User: The target is Dnd system-associated protein 4 from Cyanobacterium.

Target sequence: MVSRIRIDQNKALFVQSLIGNKDNPEGVFETYADIVAFAAAVGKKYDCRLPLEHISQEPSPISLDVFISRGYDLLMDILAITTMEDVQCLAGEGQKKDEQRIIIFEEYANGGLSYLQEQLVGAIDYQERILLLLNQERYNNNPVHEFDLSRFL

Starting minibinder: NKKKKKTEEIKKELKKLIDFAEEKKEIIENRIKFLGNPKFLIFAIFILLRPYLVKFTKKVLSKKEKEEDYEILIKIMEKLLEKIEEEDIEEKQ

Co-folded model of the target and the binder:
């Protein structure tokens, strides 16, 4: 079975609008894989996990190797262990491990895309609105110590 | 105790990661306009996932897990640190 990361069809136009190029200079991301990876992290942060309903043909399913080559396999591992709360989910056979990581990754990406789509409604500058999301993460209950975790260690 | 030493190694690596991320917060803030650059997207993803990674690390440290479990977590932490340091080197060049 060829491992691929799929995108829900109802997110296809939104995902396309996020790609930066000469024809869409307001786009934020270089590739679809970057969008999917970022959306998965957003989905985890805001606890938005959604099963896929219909598979997009544009963007088409993206080979797992593309994500691995860009270093997103580390993200998939983090999502898997924090979701299953068990490091042993990474100790399985390669194909079984990949299946679990892919399902978690796809569903968090789908949920994260729904969240991002909602947050960007009416936005003139997508990058600025996404930057506000990152600032919100820094200003949790103890913003002064957000990057200093010694109080927890 | 070999297990206790592994736990201290994990804490040490996590502290290194935390300290490194603190040093890079100005870079992250100044590089926000570069979210389309894969080199800096990793930092944005790390910021979003940091609370969950810390929470999971504390859970692993509070349980008496197998040595294999600690090794898996150490590998994850080492890969993250290498990725962050790799971005530093390329930025200077």

All structures and binding outcomes here are computer predictions, not measurements.

The first mutant carries E68Q and I76S. Binder Glu68 grazes target Gln88, and Ile76 packs against target Ile81 and Leu90. Is it affinity-enhancing, affinity-reducing or neutral?

Advisor: Affinity-reducing, by prediction, so the starting design remains the parent. No reliable pose emerges. Small, polar serine probably leaves the hydrophobic patch uncovered, though the two swaps are not tested separately.

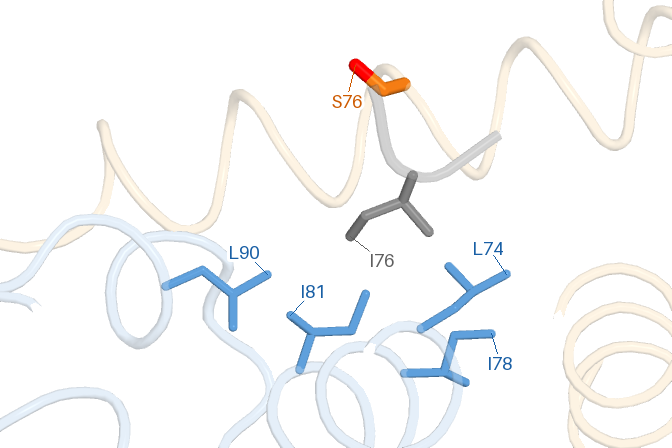
I76S overlaid on the parent's pose near target Leu74, Ile78, Ile81 and Leu90, with the old side chain gray, the new one orange and target residues blue. Each close-up shows one of several predicted models, with close polar atoms joined by dashes; only those that persist from model to model count as bonds in the text.

User: Binder Ile18 touches target Leu149, and Glu29 forms a salt bridge with target Arg138. Would I18Y with E29D bind any differently from the parent?

Advisor: No, essentially no differently in the model. Tyr18 meets target Phe147 instead, and Asp29 keeps the salt bridge, so the contacts seem to be traded evenly.

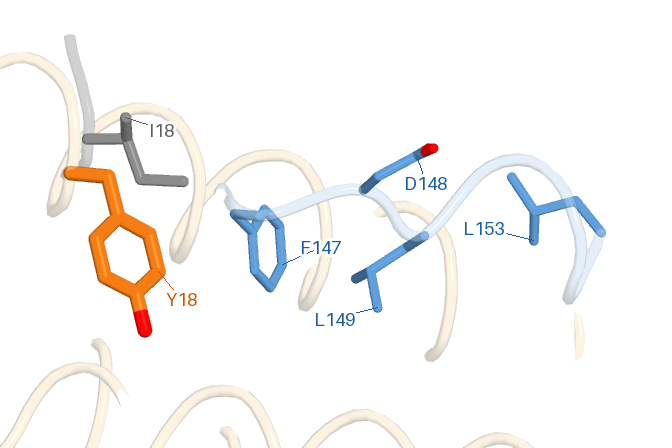
I18Y beside target Phe147 and Leu149.

User: Do I32E and I45L make the binder stick better? Its loop residue Ile32 touches target Leu131, while Ile45, in helix 2, sits against target Ala37, Phe38, Ala41, Tyr72 and Leu75.

Advisor: No, predicted binding stays roughly where it is. Leu45 keeps the same partners. Glu32 only brushes target Gln127, but binder Phe34 takes over Leu131, which may compensate.

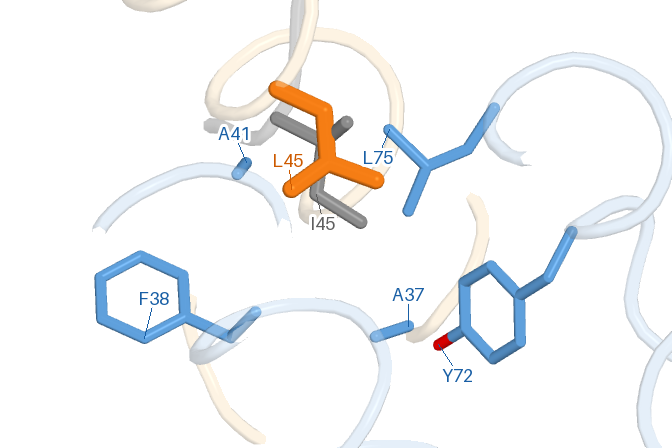
I45L among target Ala37, Phe38, Ala41, Tyr72 and Leu75.

User: Classify E29D with L41R. Binder Glu29 pairs with target Arg138, and Leu41 nestles among target Phe29, Asp34, Phe38 and Tyr72.

Advisor: Predicted to be affinity-reducing, with no dependable pose. E29D is tolerated in an earlier mutant, so suspicion falls on arginine, probably too long and charged for this largely aromatic pocket.

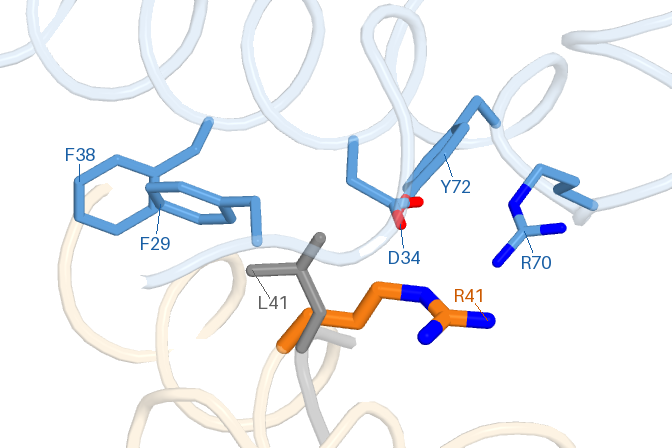
L41R with target Phe29, Asp34, Phe38 and Tyr72.

User: Would A44L and I45Q change binding? Binder Ala44 touches target Leu134, and Ile45 occupies the site around target Phe38 and Tyr72.

Advisor: Not appreciably, as modelled. Leu44 adds target Phe38, and Gln45 retains isoleucine's partners. The site apparently accepts a polar side chain of similar size, unless the extra packing at 44 masks a cost.

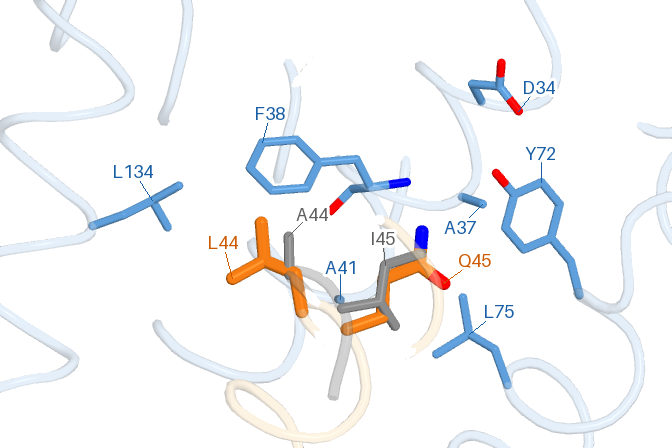
I45Q and A44L near target Phe38, Tyr72, Leu75 and Leu134.

User: Binder Arg50 rests on target Phe147, and Lys58 on target Phe152. Does R50A with K58V improve binding?

Advisor: No, computed binding is about level. Ala50 has no lasting contact, but Val58 reaches both phenylalanines, perhaps filling in for the arginine.

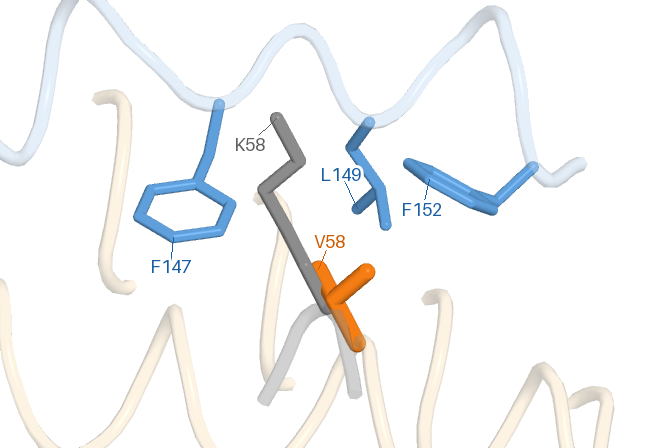
K58V beside target Phe147 and Phe152.

User: How would you class L49F with R50A? Binder Leu49 lies against target Ala41, Lys44 and Leu75, and Arg50 against target Phe147.

Advisor: Affinity-reducing in the prediction, which finds no convincing pose. R50A is tolerated alongside K58V, so the likelier cause is a rigid ring crowding the space around position 49.

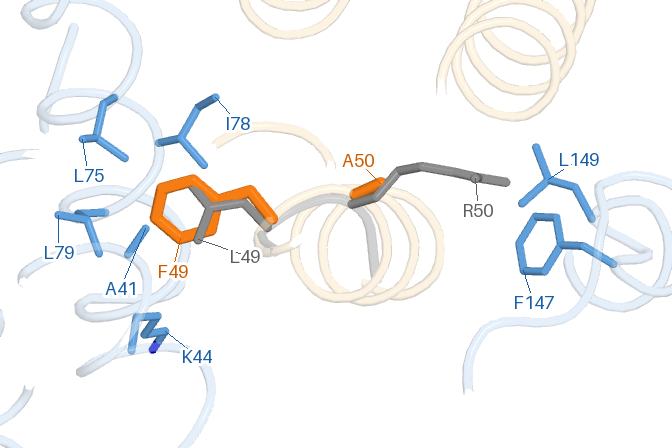
L49F and R50A with target Ala41, Lys44, Leu75 and Phe147.

User: Binder Leu48 contacts target Phe38, Ala41, Val42, Lys45 and Leu134, and Lys58 contacts target Phe152. Would L48N with K58Q bind differently?

Advisor: Yes, more weakly by prediction, and the model cannot place the binder with confidence. Position 58 has already accepted valine, so I suspect Asn48, short and polar in a mostly hydrophobic hollow.

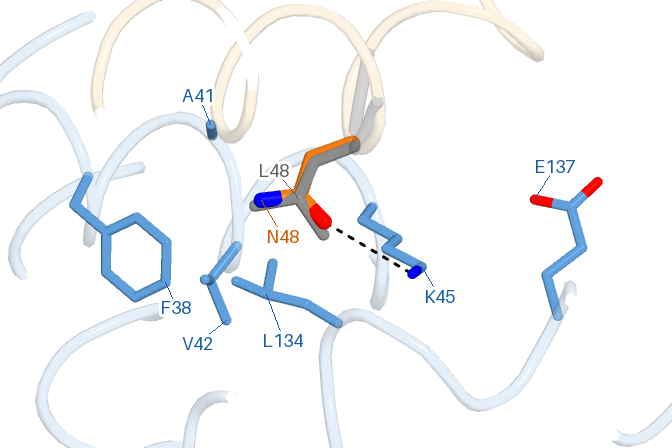
L48N among target Phe38, Ala41, Val42, Lys45 and Leu134.

User: Do K55E and I76F tighten binding? Binder Lys55 has no stable target contact, and Ile76, in helix 3, touches target Ile81 and Leu90.

Advisor: Yes, predicted binding improves greatly, and this mutant becomes the parent. Phe76 keeps both partners and extends to target Leu74, Asp77 and Ile78. Glu55 lands near target Asp148, a like charge that should not help. Fuller coverage of the hydrophobic patch is therefore the likely gain, consistent with the serine result, although neither swap is isolated.

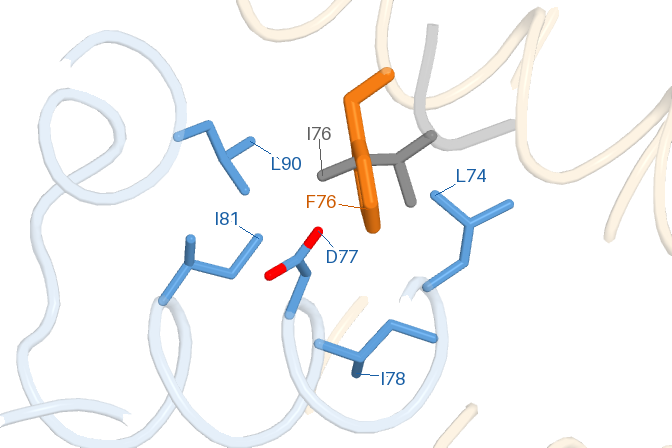
I76F against target Leu74, Asp77, Ile78, Ile81 and Leu90.

User: Classify L41N with L80M. In this parent, binder Leu41 touches target Phe29, Asp34 and Phe38, and Leu80 touches target Ile78.

Advisor: Neutral, as computed. Asn41 hydrogen-bonds to target Tyr72 and the Asp34 backbone, while Met80 adds target Leu74 and Leu75. Binder Glu29 loses its salt bridge. Unlike arginine, compact asparagine seems able to fit the pocket and trade packing for hydrogen bonds.

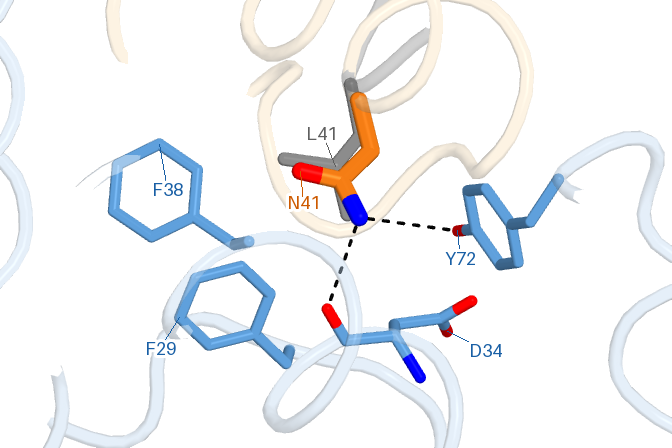
L41N among target Phe29, Asp34, Phe38 and Tyr72.

User: Would R31E and I47Y make any difference? Binder Arg31 has no persistent target contact, and Ile47 just grazes target Glu137.

Advisor: Yes, the mutant is predicted to bind more strongly and is the new parent. Tyr47 packs against Glu137, which also gains a salt bridge from binder Arg50. Glu31 still makes no steady contact. The ring's longer reach plausibly helps, though the charge reversal could contribute indirectly.

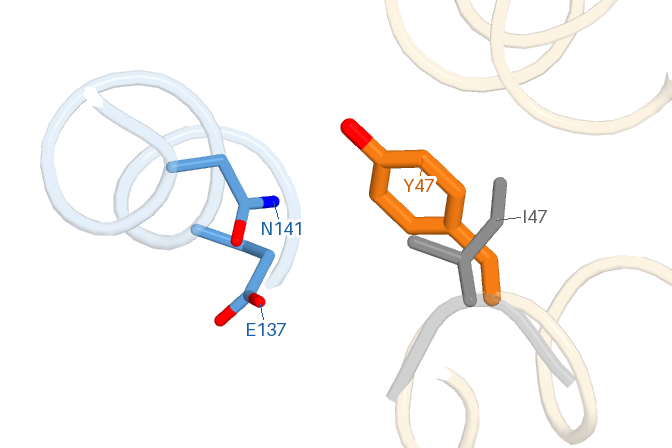
I47Y near target Glu137 and Asn141.

User: Binder Phe56 covers target Ile81, Glu85, Asp86 and Val87, and Lys58 lies on target Phe152. Does F56K with K58W stick better?

Advisor: No, predicted binding is far worse. Lys56 keeps Ile81 and hydrogen-bonds to the target backbone at Met84 and Glu85, but gives up the remaining packing. Trp58 still touches Phe152. Elsewhere, binder Asp69 sits near the like-charged target Asp86, and the Arg50 salt bridge disappears. Losing the ring at 56 is the likeliest cause, but tryptophan may share the blame.

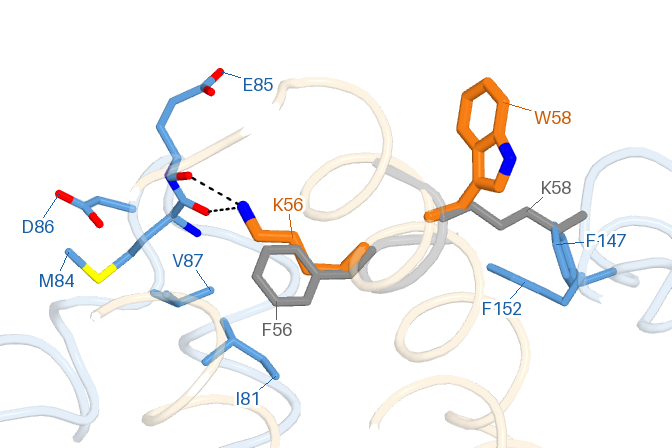
F56K and K58W with target Ile81, Met84, Glu85, Val87 and Phe152.

User: What class is L49I with K79L? Binder Leu49 now meets target Ala41, Lys44, Ile78 and Leu79, and binder Lys79 meets target Leu74.

Advisor: Neutral in the model. Ile49 preserves those contacts, while the binder's new Leu79 hardly reaches Leu74. This fits the idea that position 49 suits a leucine-sized side chain.

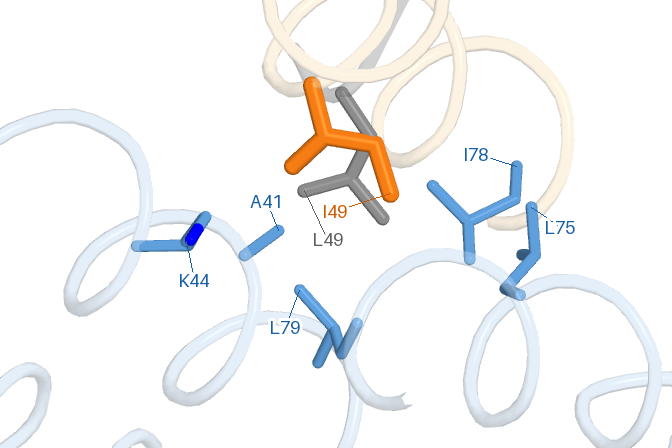
L49I among target Ala41, Lys44, Ile78 and Leu79.

User: Binder Ile28, in helix 1, touches target Leu134, and Leu35, in the following loop, touches target Val28 and Ile130. Would I28F with L35K alter binding?

Advisor: Yes, modelled binding is stronger, and both swaps carry forward into the parent. Phe28 spans target Leu134, Asn135 and Arg138. Lys35 lies along target Gly20, Phe29 and Glu30 and takes over binder Gly36's backbone hydrogen bond to target Val28. Binder Phe34 gains target Val28 and Phe29. The larger ring, the rearranged loop or both could explain the improvement.

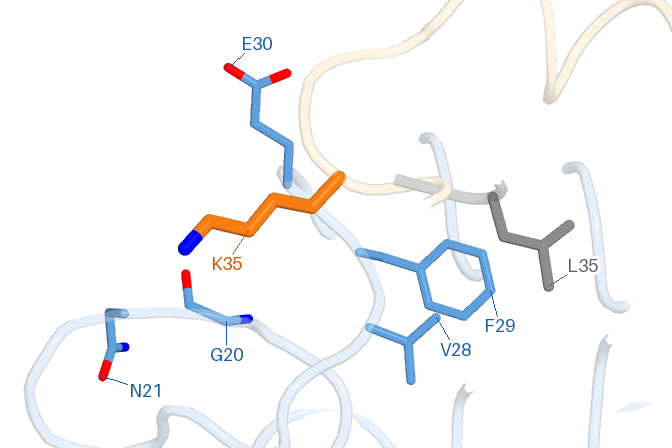
L35K near target Gly20, Val28, Phe29 and Glu30, with the old binder overlaid on the new pose.

User: Do K25E and L48Y strengthen binding? Binder Lys25 leans on target Arg138, and Leu48 on target Phe38, Ala41, Leu134 and Glu137.

Advisor: No, predicted binding hardly moves. Glu25 forms a salt bridge with Arg138, and Tyr48 adds target Val42 and Lys45, while binder Phe34 loses Leu134. Position 48 seems to have room for a ring, but the contacts do not clearly explain why nothing is gained.

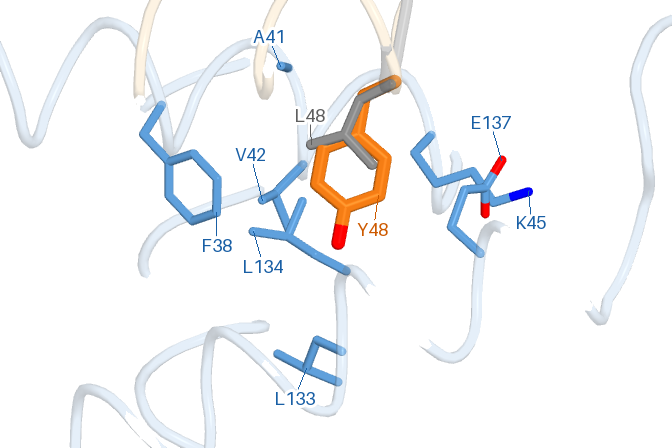
L48Y among target Phe38, Val42, Lys45, Leu134 and Glu137.

User: Classify K25E with V54I. Binder Lys25 contacts target Arg138, and Val54 contacts target Val144.

Advisor: Predicted to be neutral. Glu25 touches Arg138 without a salt bridge here, and Ile54 shifts to target Leu149, apparently exchanging one hydrophobic contact for an equivalent one.

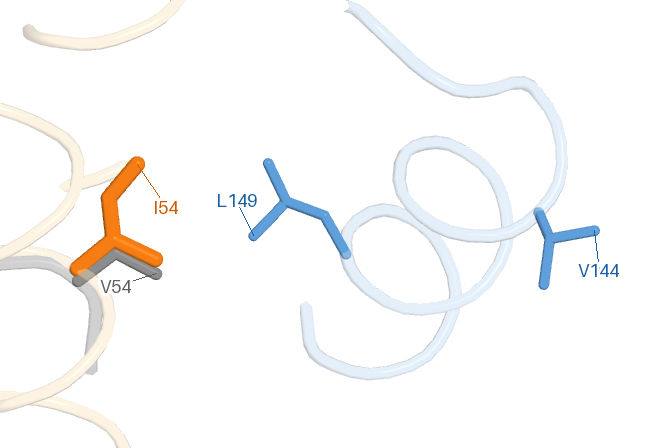
V54I near target Val144 and Leu149.

User: Would R50L and K58E bind differently? Binder Arg50 now only skims target Asn141 and Val144, and Lys58 rests on target Phe152.

Advisor: No, the prediction is much the same. Leu50 packs on Val144, and Glu58 touches target Phe147 and Phe152 and pairs with target Arg151. Binder Lys35 loses its backbone hydrogen bond, which may offset these gains.

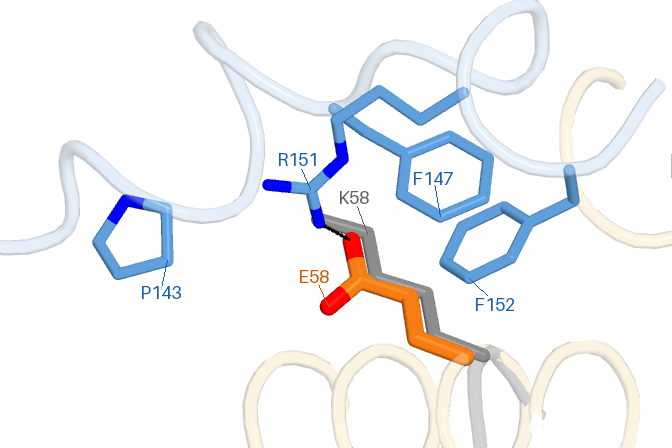
K58E with target Phe147, Arg151 and Phe152.

User: Binder Tyr47 lies against target Glu137 and Arg138, and Lys79 against target Leu74. Does Y47W with K79I improve binding?

Advisor: No, computed binding stays about where it is. Trp47 hydrogen-bonds to Glu137 and the target's Leu134 backbone, and Ile79 keeps Leu74. Trp47 also packs on Arg138, but binder Phe28 and Glu29 lose their packing there, so the larger ring may simply redistribute contacts.

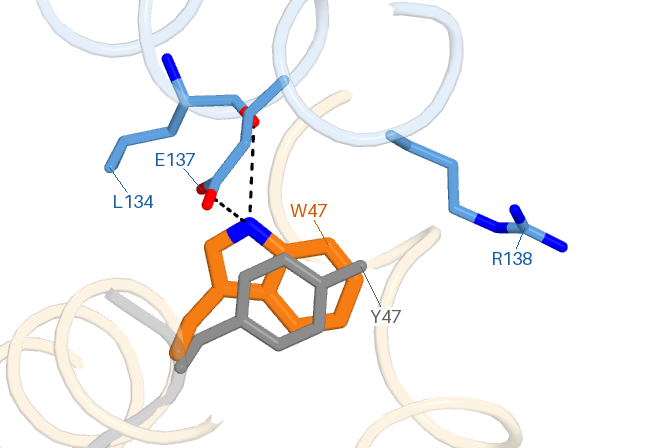
Y47W beside target Leu134, Glu137 and Arg138.

User: Which design is best overall, and what does this target want from a binder?

Advisor: The best carries I28F, R31E, L35K, I47Y, K55E and I76F. It is predicted to bind far better than the start, with a confidently modelled interface.

Final sequence: NKKKKKTEEIKKELKKLIDFAEEKKEIFENEIKFKGNPKFLIFAIFYLLRPYLVEFTKKVLSKKEKEEDYEILIKFMEKLLEKIEEEDIEEKQ

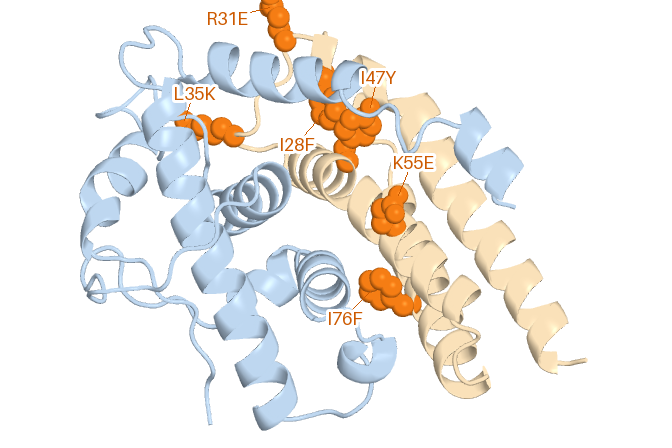
The final complex, with the target pale blue, the binder pale orange and side chains that differ from the start as orange spheres.

The predictions favor a largely hydrophobic helix 2, with binder Leu41, Ile45, Leu48 and Leu49 covering the target surface around Phe38, Ala41, Tyr72 and Ile78. Positions 41 and 45 tolerate certain polar residues of similar size, 48 accepts leucine or tyrosine, and 49 leucine or isoleucine.

Around that core they favor aromatic rings: binder Phe76 on the target's Leu74, Ile78, Ile81 and Leu90 patch, Phe56 by target Ile81 and Val87, tyrosine or tryptophan at 47 by target Glu137, and Phe28 by target Leu134 and Arg138. Binder Lys35 along the target's Val28 to Glu30 loop is also worth keeping. Swaps come in pairs throughout, so these individual assignments are inferences.

Binder positions 25, 50, 58 and 79 look permissive, and extra salt bridges there bring no clear predicted gain. The predictions argue against arginine at 41, asparagine at 48, phenylalanine at 49, lysine at 56 and serine at 76.